Nanobody variants against S-adenosylmethionine tRNA ribosyltransferase

The starting design is a 126-residue nanobody with no settled position on its target, S-adenosylmethionine tRNA ribosyltransferase from Bacteroidota. All structures and outcomes here are predictions from a structural model, plausible but untested by experiment. Numbering runs sequentially along each chain, not by an antibody scheme.

Target, possibly one domain of the enzyme: MQHYEEIATTILSTATHRGAEKSTCPSEIARMLFPDNWRNHMQDVREVATDLHKKGSVVITQKGVPVDVEHMKGPVRIKISKIN

Starting binder: EVQLVESGGGLVQPGGSLRLSCAASGRTSIINLMAWYRQAPGKGRELVAGIFSSGSIAYADSVKGRFTISRDNAKNTLYLQMNSLRPEDTAVYYCAAITLVRPPGPYGGFELIDYWGQGTLVTVSS

Predicted starting complex, target first:
């Protein structure tokens, strides 16, 4: 994936610095990195978030509950999974 | 280790401008992202702007069009030009250097190592 490192760094830094009780979302990350065409990058952000989740770096939730990443449809939140 | 020193904060009227500087020293070659964060009283730190080692730039929505991040690689210095300042921009502004590391072995998600300056206060008030 092109942009993987930039997307991963942005997800991790945003989620880490919001703290364990707050979250970010794919649209926020995409708008930060790709402001002129952020919608075209939404899937890229979701894929990187999924990879980070599978590797234990973040937790992806829907409606406050950890998501089944195999059936991740609709809006999701991304939280840091490691506690300081 | 990376050391960061911010400067340029102060008191400014709404609509005014300030330019923040962050001098970096130490092992700067390992940095993936140099960024400005800010923290208002009682709130968490939020990303304001960042510049990646690739040259790509990220901005928070709230500052787009008003703030410009830049870097002078020869001086290892990060800048934030803040224009059209508003009272809600009032915060301590921190320079951060962020390194993304991959632990060895099959368990490797990325981990984030960050270095922080001491902060510089920006107050936007009549």
């Amino acid at each position: 994936m092109q942009h993987y490192e930039e997307i991963a760094t942005t997800i991790l830094s945003t989620a880490t610095h919001r703290g364990a009780e707050k979250s970010t979302c794919p649209s926020e990350i995409a708008r930060m990195l790709f402001p002129d065409n952020w919608r075209n990058h939404m899937q890229d952000v979701r894929e990187v978030a999924t990879d980070l989740h599978k590797k234990g770096s973040v937790v992806i939730t829907q409606k406050g509950v950890p998501v089944d990443v195999e059936h991740m449809k609709g809006p999701v939140r991304i939280k840091i999974s490691k506690i300081n | 280790e990376v050391q960061l020193v911010e400067s340029g904060g102060g008191l400014v009227q709404p609509g005014g401008s300030l330019r923040l500087s962050c001098a970096a020293s130490g092992r700067t070659s390992i940095i993936n992202l140099m960024a400005w964060y800010r923290q208002a009283p009682g709130k968490g730190r939020e990303l304001v702007a960042g510049i990646f080692s690739s040259g790509s730039i990220a901005y928070a929505d709230s500052v787009k069009g008003r703030f410009t991040i830049s870097r002078d690689n020869a001086k290892n210095t990060l800048y934030l030009q803040m224009n059209s300042l508003r009272p809600e921009d009032t915060a301590v502004y921190y320079c951060a250097a962020i390194t993304l590391v991959r632990p060895p072995g099959p368990y490797g998600g990325f981990e984030l190592i960050d270095y922080w300056g001491q902060g510089t206060l920006v107050t936007v008030s009549s």

Each step modifies the parent, meaning the best design so far.

Step 1 changes binder phenylalanine 52 to leucine in CDR2, and predicted binding is weaker. Neither version is placed reliably, so contacts cannot explain the difference. The starting design remains the parent.

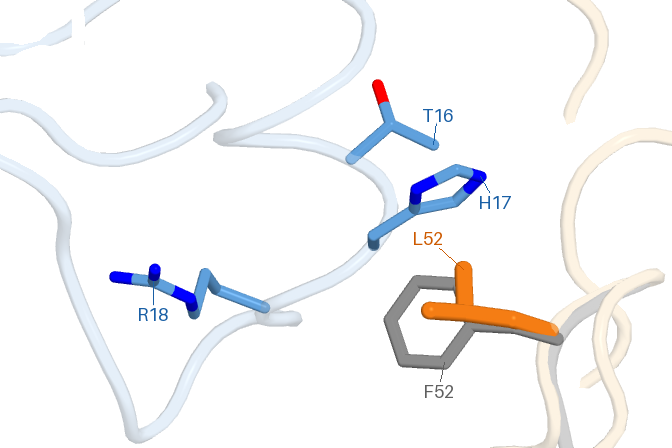
Phenylalanine 52 (gray) to leucine (orange), with the old binder laid onto the new pose near target Thr16, His17 and Arg18 (blue). Throughout, dashed lines are the polar contacts of just the one model drawn; a bond that most other predictions lack is treated as absent in the text.

Step 2, glycine 109 to arginine in CDR3, is computed to be highly favorable and is kept. The binder now takes a defined position, with Arg109 against Ile83 in a target loop. The long side chain probably supplies an anchor that glycine cannot.

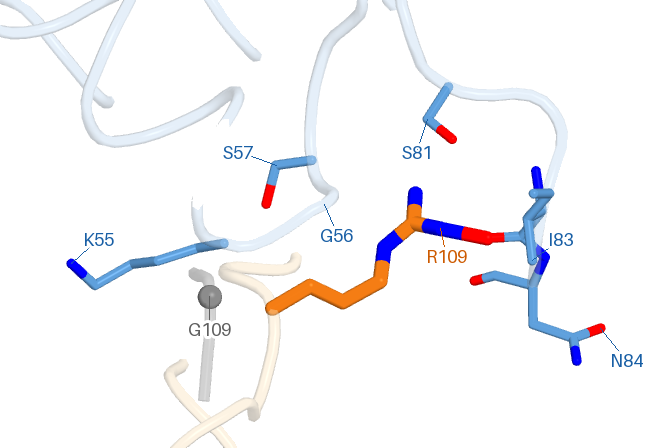
Glycine 109 to arginine, near target Gly56, Ser57, Ser81 and Ile83.

Step 3 takes CDR3 leucine 112 to aspartate. Predicted binding is much weaker, so the parent stands. Leu112 rests on target Leu12 and Ser13, whereas the variant has no dependable placement. Burying a charge against this partly nonpolar helix surface is likely costly.

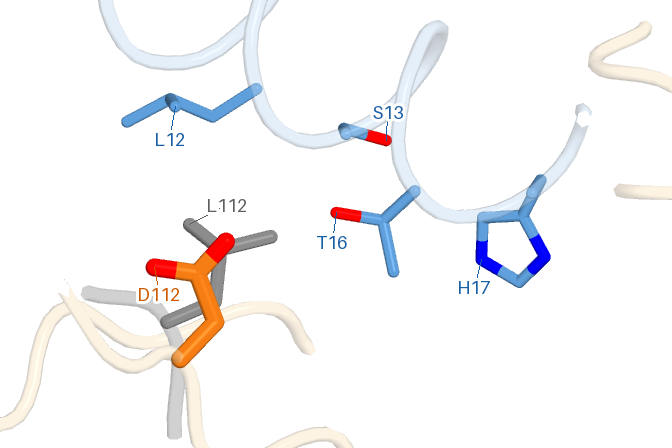
Leucine 112 to aspartate, near target Leu12 and Ser13.

Step 4 pairs asparagine 32 to leucine in CDR1 with leucine 100 to glycine in CDR3. The pair is computed to be very unfavorable and is dropped. In the parent, both residues graze target Glu5, and Leu100 also brushes Ala8, Thr9 and Leu12. The variant's placement is uncertain. Glycine may loosen the loop, but either replacement could be responsible.

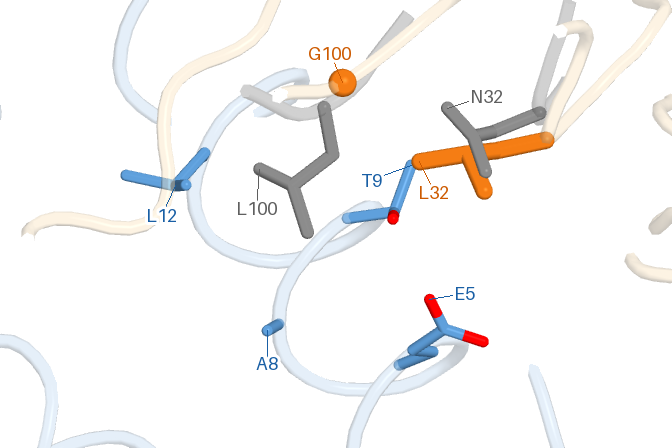
Asparagine 32 to leucine and leucine 100 to glycine, near target Glu5, Ala8, Thr9 and Leu12.

In step 5, CDR1 leucine 33 to asparagine gives weaker predicted binding, and leucine stays. Packing on target Thr9 fades to a light touch on Thr9 and Glu5. Although new contacts form elsewhere, binder Tyr37, Arg45 and Asp114 lose their hydrogen bonds to target His17. A nonpolar side chain seems to seat this helix better.

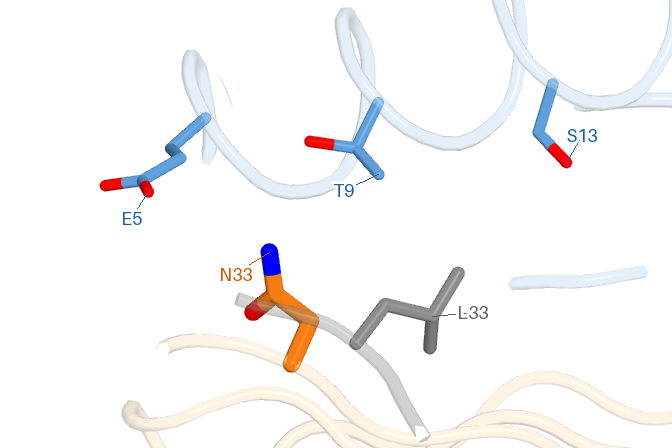
Binder leucine 33 to asparagine, near target Glu5, Thr9 and Ser13.

Step 6, leucine 100 to tyrosine, is computed to be unfavorable and is set aside. The ring presses on target Glu5 and Thr9, which leucine only skims, but the backbone hydrogen bond between binder Arg45 and target His17 disappears. The added bulk may shift the binder.

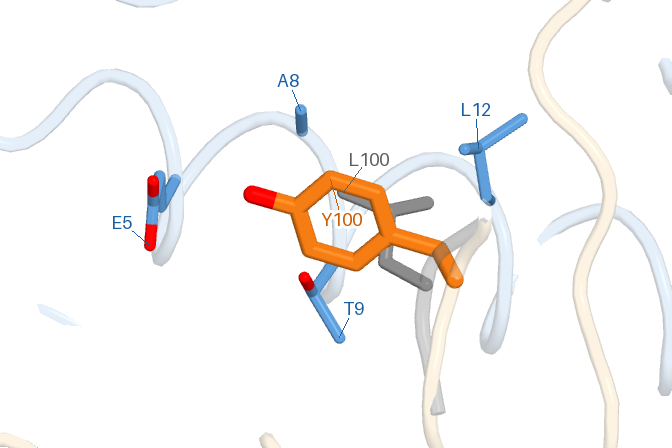
Leucine 100 to tyrosine, near target Glu5 and Thr9.

Step 7 combines isoleucine 98 to threonine and phenylalanine 110 to tryptophan, both in CDR3. Predicted binding is far weaker, and neither is kept. In the parent, Ile98 lightly meets target Thr9, Ser13 and His17, while Phe110 lies against Tyr4, Leu52 and Lys55 and hydrogen-bonds through its backbone to Ser57. The variant finds no clear position. Tryptophan may be too large, though its effect is not isolated.

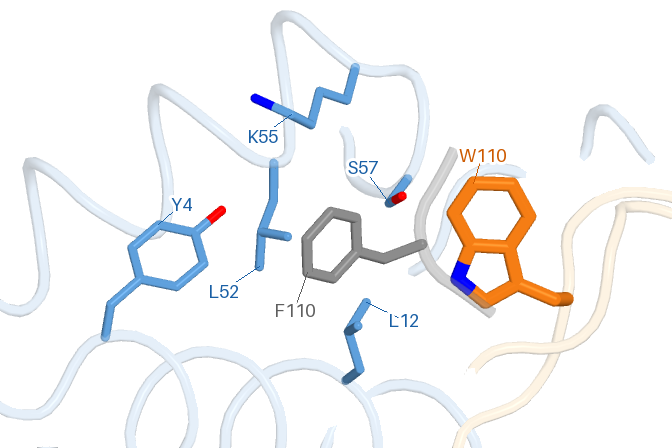
Phenylalanine 110 to tryptophan, laid onto the parent's pose near target Tyr4, Leu52 and Lys55.

Step 8 changes arginine 102 to lysine and phenylalanine 110 to leucine, again in CDR3. Predicted binding is stronger, making this the parent. Neither residue at 102 contacts the target consistently, and Leu110 retains phenylalanine's contacts. Binder Arg109 gains packing on target Gly56 and a hydrogen bond to its backbone, while binder Tyr37 loses its bond to His17. Leucine may let the loop settle closer, but the credit belongs to the pair.

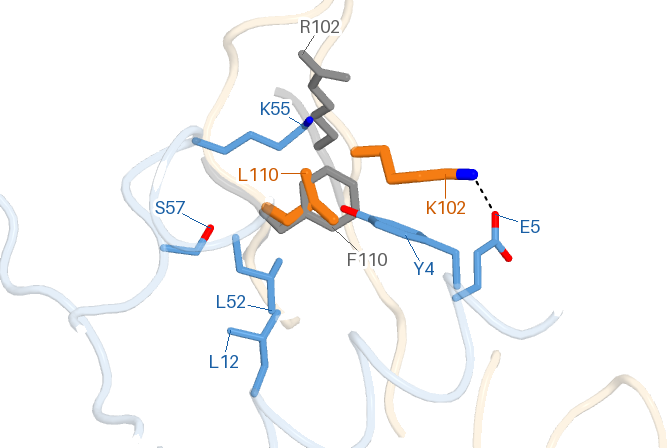
Arginine 102 to lysine and phenylalanine 110 to leucine, with target Tyr4, Leu52, Lys55 and Ser57.

Step 9, serine 56 to asparagine in CDR2 with arginine 109 to leucine, is computed to be strongly unfavorable and is discarded. Asn56 keeps serine's hydrogen bond to target Glu6 and adds packing. Leu109 still touches target Gly56, but its side chain cannot make arginine's hydrogen bonds to the Gly56 and Ser81 backbones. Binder Leu110 also leaves target Tyr4.

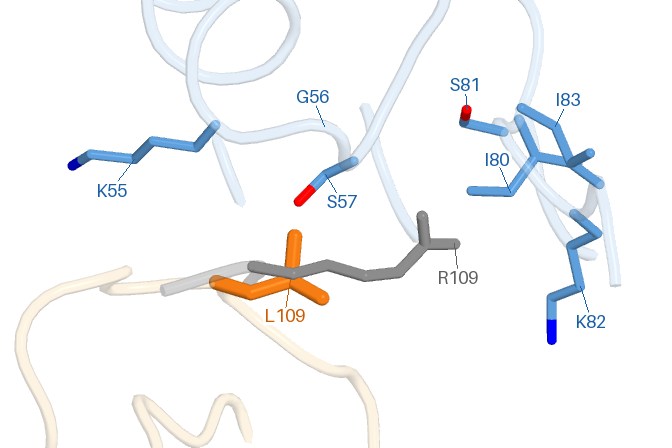
Arginine 109 to leucine, near target Gly56, Ser57 and Ser81.

Step 10 takes CDR2 alanine 58 to tyrosine, and predicted binding is much weaker. Both residues touch target Met32, but binder Tyr37, Arg45 and Tyr59 lose hydrogen bonds to target Ser13, His17 and Met32, respectively. The ring probably wedges the surfaces apart. The parent is unchanged.

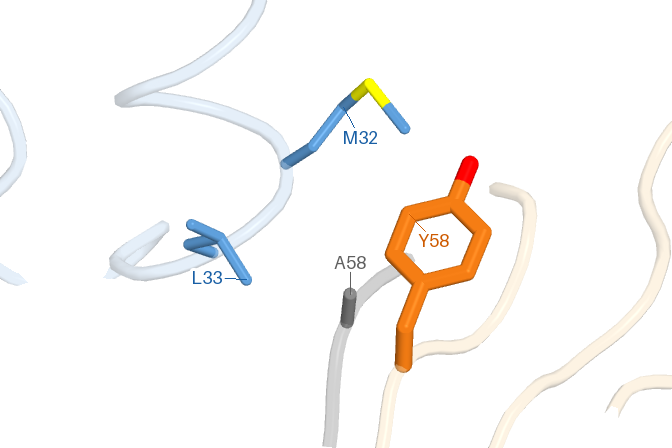
Alanine 58 to tyrosine, near target Met32 and Leu33.

Step 11 joins serine 54 to glutamate in CDR2 with leucine 110 to phenylalanine. This is computed to be very unfavorable and is not carried forward. Ser54 hydrogen-bonds to target Glu6 in the parent, while the variant cannot be placed with confidence. Since an earlier parent accommodates Phe110, repulsion between the two glutamates is the likelier cause.

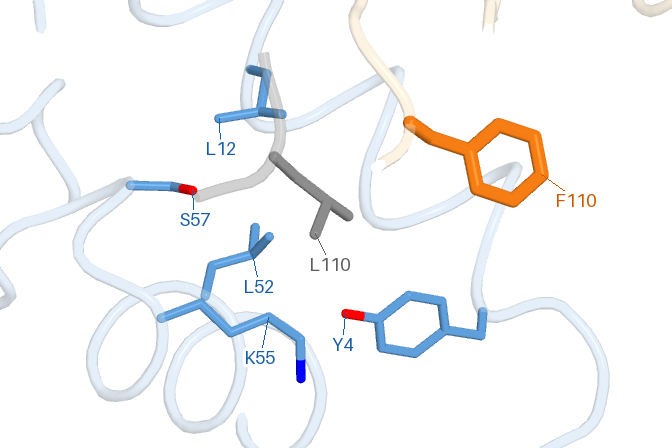
Leucine 110 to phenylalanine, laid onto the parent's pose near target Tyr4, Leu52 and Lys55.

With step 12, alanine 58 to leucine, predicted binding is stronger and the replacement is kept. Leucine extends alanine's contact with target Met32 to Thr10 and Leu33, and binder Tyr37 now bonds to the backbone of target Ser13. A medium aliphatic side chain appears to fill this largely nonpolar patch without tyrosine's crowding.

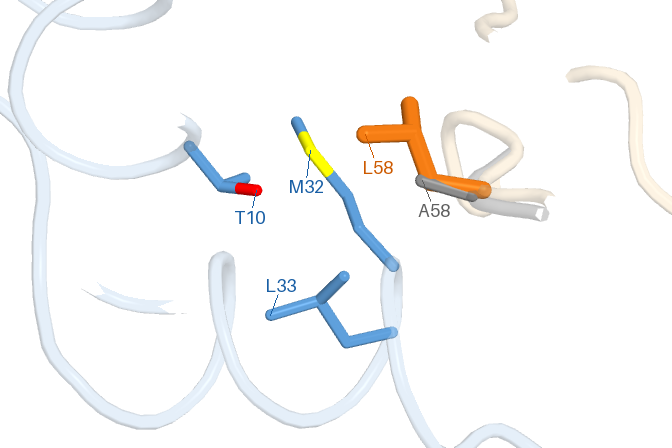
Alanine 58 to leucine, near target Thr10, Met32 and Leu33.

Step 13, leucine 100 to asparagine, is computed to be unfavorable, so leucine remains. Its glancing contacts give way to hydrogen bonds with target Glu5 and Thr9. These may not repay the cost of stripping water from the polar groups.

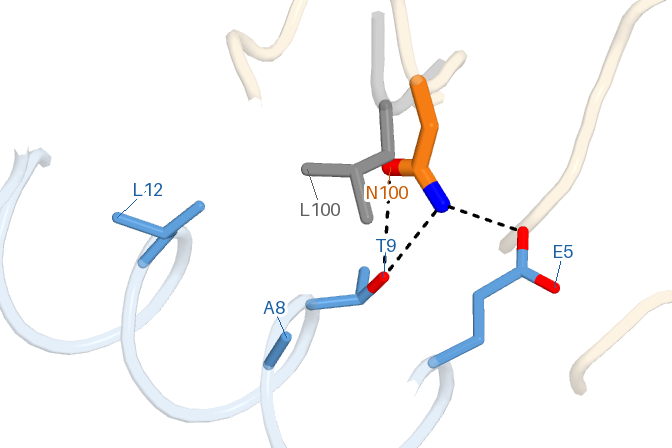
Leucine 100 to asparagine, near target Glu5 and Thr9.

Step 14 changes serine 56 to histidine and leucine 112 to tyrosine. Predicted binding is weaker, and the parent holds. His56 keeps the bond to target Glu6 and reaches Leu33 and Phe34. Tyr112 retains leucine's contacts, adding target Thr16 and a hydrogen bond to His17. However, binder Arg45 loses its backbone bond to His17, suggesting that the larger pair disturbs the overall fit.

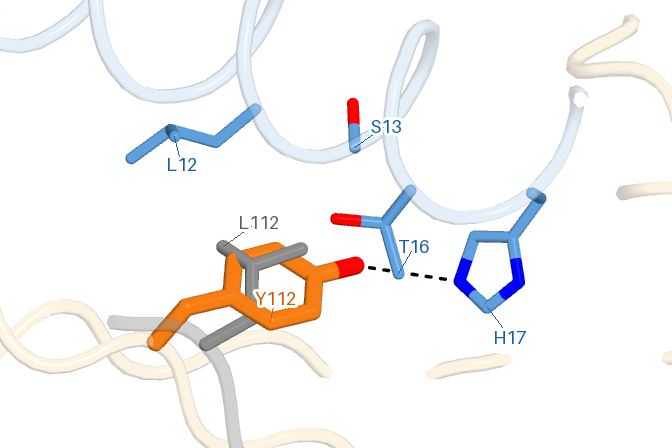
Leucine 112 to tyrosine, near target Leu12, Ser13, Thr16 and His17.

Step 15, threonine 99 to arginine with tyrosine 107 to threonine in CDR3, is computed to be favorable and becomes the parent. Position 99 makes no lasting target contact either way. Where Tyr107 only grazes target Lys55, Thr107 rests against it and hydrogen-bonds to its backbone, and binder Arg109 adds a backbone bond to the same residue. This closer fit at the helix end plausibly helps, though Arg99 may also contribute.

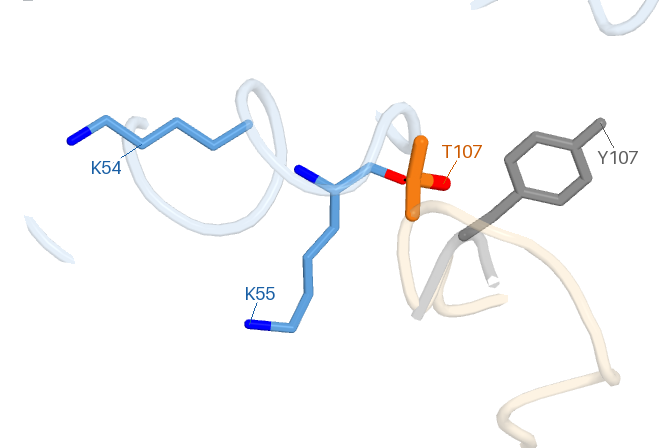
Tyrosine 107 to threonine, near target Lys54 and Lys55.

Step 16 takes serine 56 to asparagine alone. Predicted binding is about the same, and serine stays. Asn56 preserves the hydrogen bond to target Glu6 and adds packing there, while binder Arg109 slips off target Ile83. This neutral result points to Leu109 as the main liability in step 9, although the parents differ.

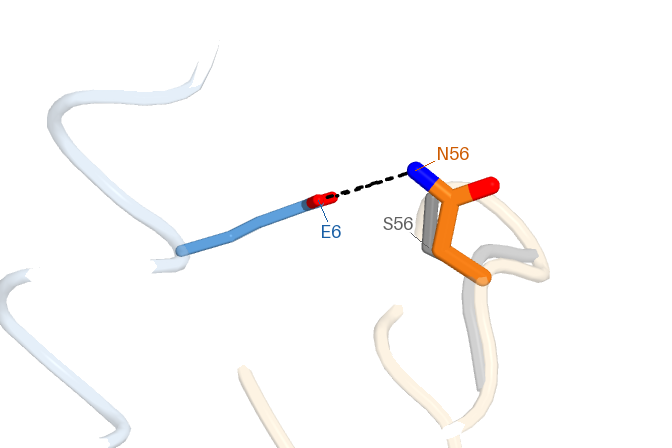
Serine 56 to asparagine, beside target Glu6.

Step 17 pairs phenylalanine 52 to tyrosine with CDR3 glycine 108 to isoleucine. Predicted binding is far weaker, and both are dropped. In the parent, Phe52 sits against target Glu6, Thr9 and Leu33, and Gly108 just reaches Lys55. The variant has no reliable placement. A buried hydroxyl or a loop strained by losing glycine could each account for this.

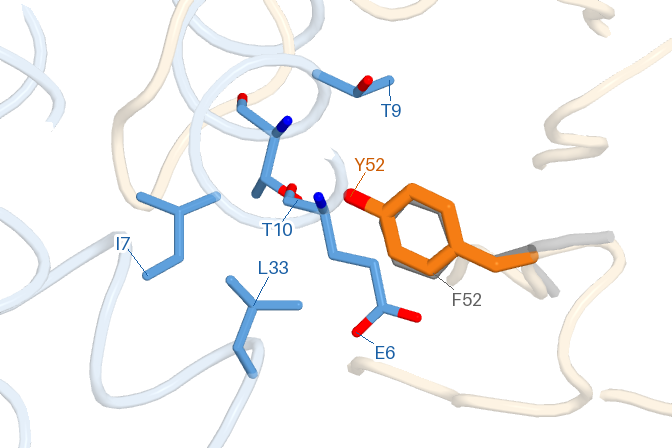
Phenylalanine 52 to tyrosine, laid onto the parent's pose near target Glu6, Thr9 and Leu33.

Step 18, leucine 58 to phenylalanine, is computed to be unfavorable and is not kept. The ring still meets target Met32 and Leu33 but loses Thr10, and binder Tyr59 loses its backbone bond to Met32. As with tyrosine, an aromatic ring seems too bulky here.

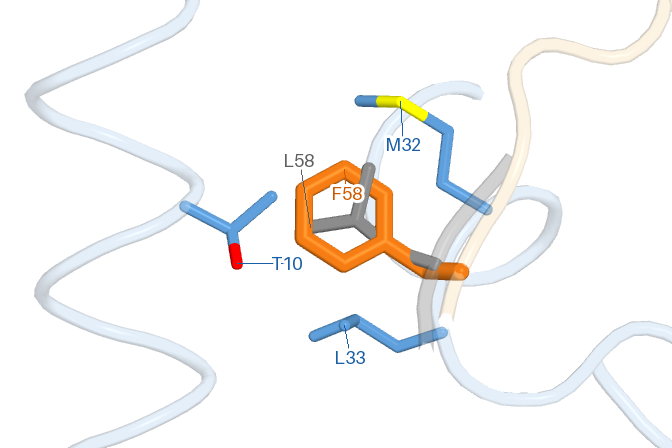
Leucine 58 to phenylalanine, near target Thr10, Met32 and Leu33.

The best design is the variant from step 15, with far stronger predicted binding than the start. It carries Leu58, Arg99, Lys102, Thr107, Arg109 and Leu110.

Final binder: EVQLVESGGGLVQPGGSLRLSCAASGRTSIINLMAWYRQAPGKGRELVAGIFSSGSILYADSVKGRFTISRDNAKNTLYLQMNSLRPEDTAVYYCAAIRLVKPPGPTGRLELIDYWGQGTLVTVSS

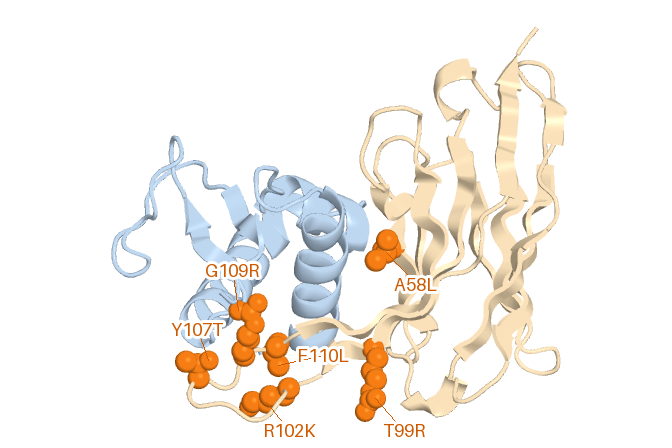
The final complex, with the target pale blue, the binder pale orange and side chains that differ from the start as orange spheres.

The predictions favor a CDR3 that grips the target's backbone. Arginine at binder 109 is the clearest preference, bonding to target Lys55, Gly56 and Ser81 and lying against Ile83. Threonine at 107 and leucine at 110 support it, though each is favored only as part of a pair.

Along the target's helices, the predictions favor nonpolar binder side chains of fitting size: leucine at 33, 58, 100 and 112, and phenylalanine at 52. Small, neutral hydrogen-bond donors at 54 and 56 suit target Glu6. Unvaried binder residues complete the modelled interface, with Tyr37, Asp114 and Trp116 around target His17, Tyr59 at Met32, and Asp61 and Lys64 at Arg31.

The predictions disfavor aromatic rings at binder 58 and 100, asparagine at 33 and 100, and negative charge at 112 and probably 54. Extra local contacts tend not to improve predicted binding when they cost backbone hydrogen bonds elsewhere.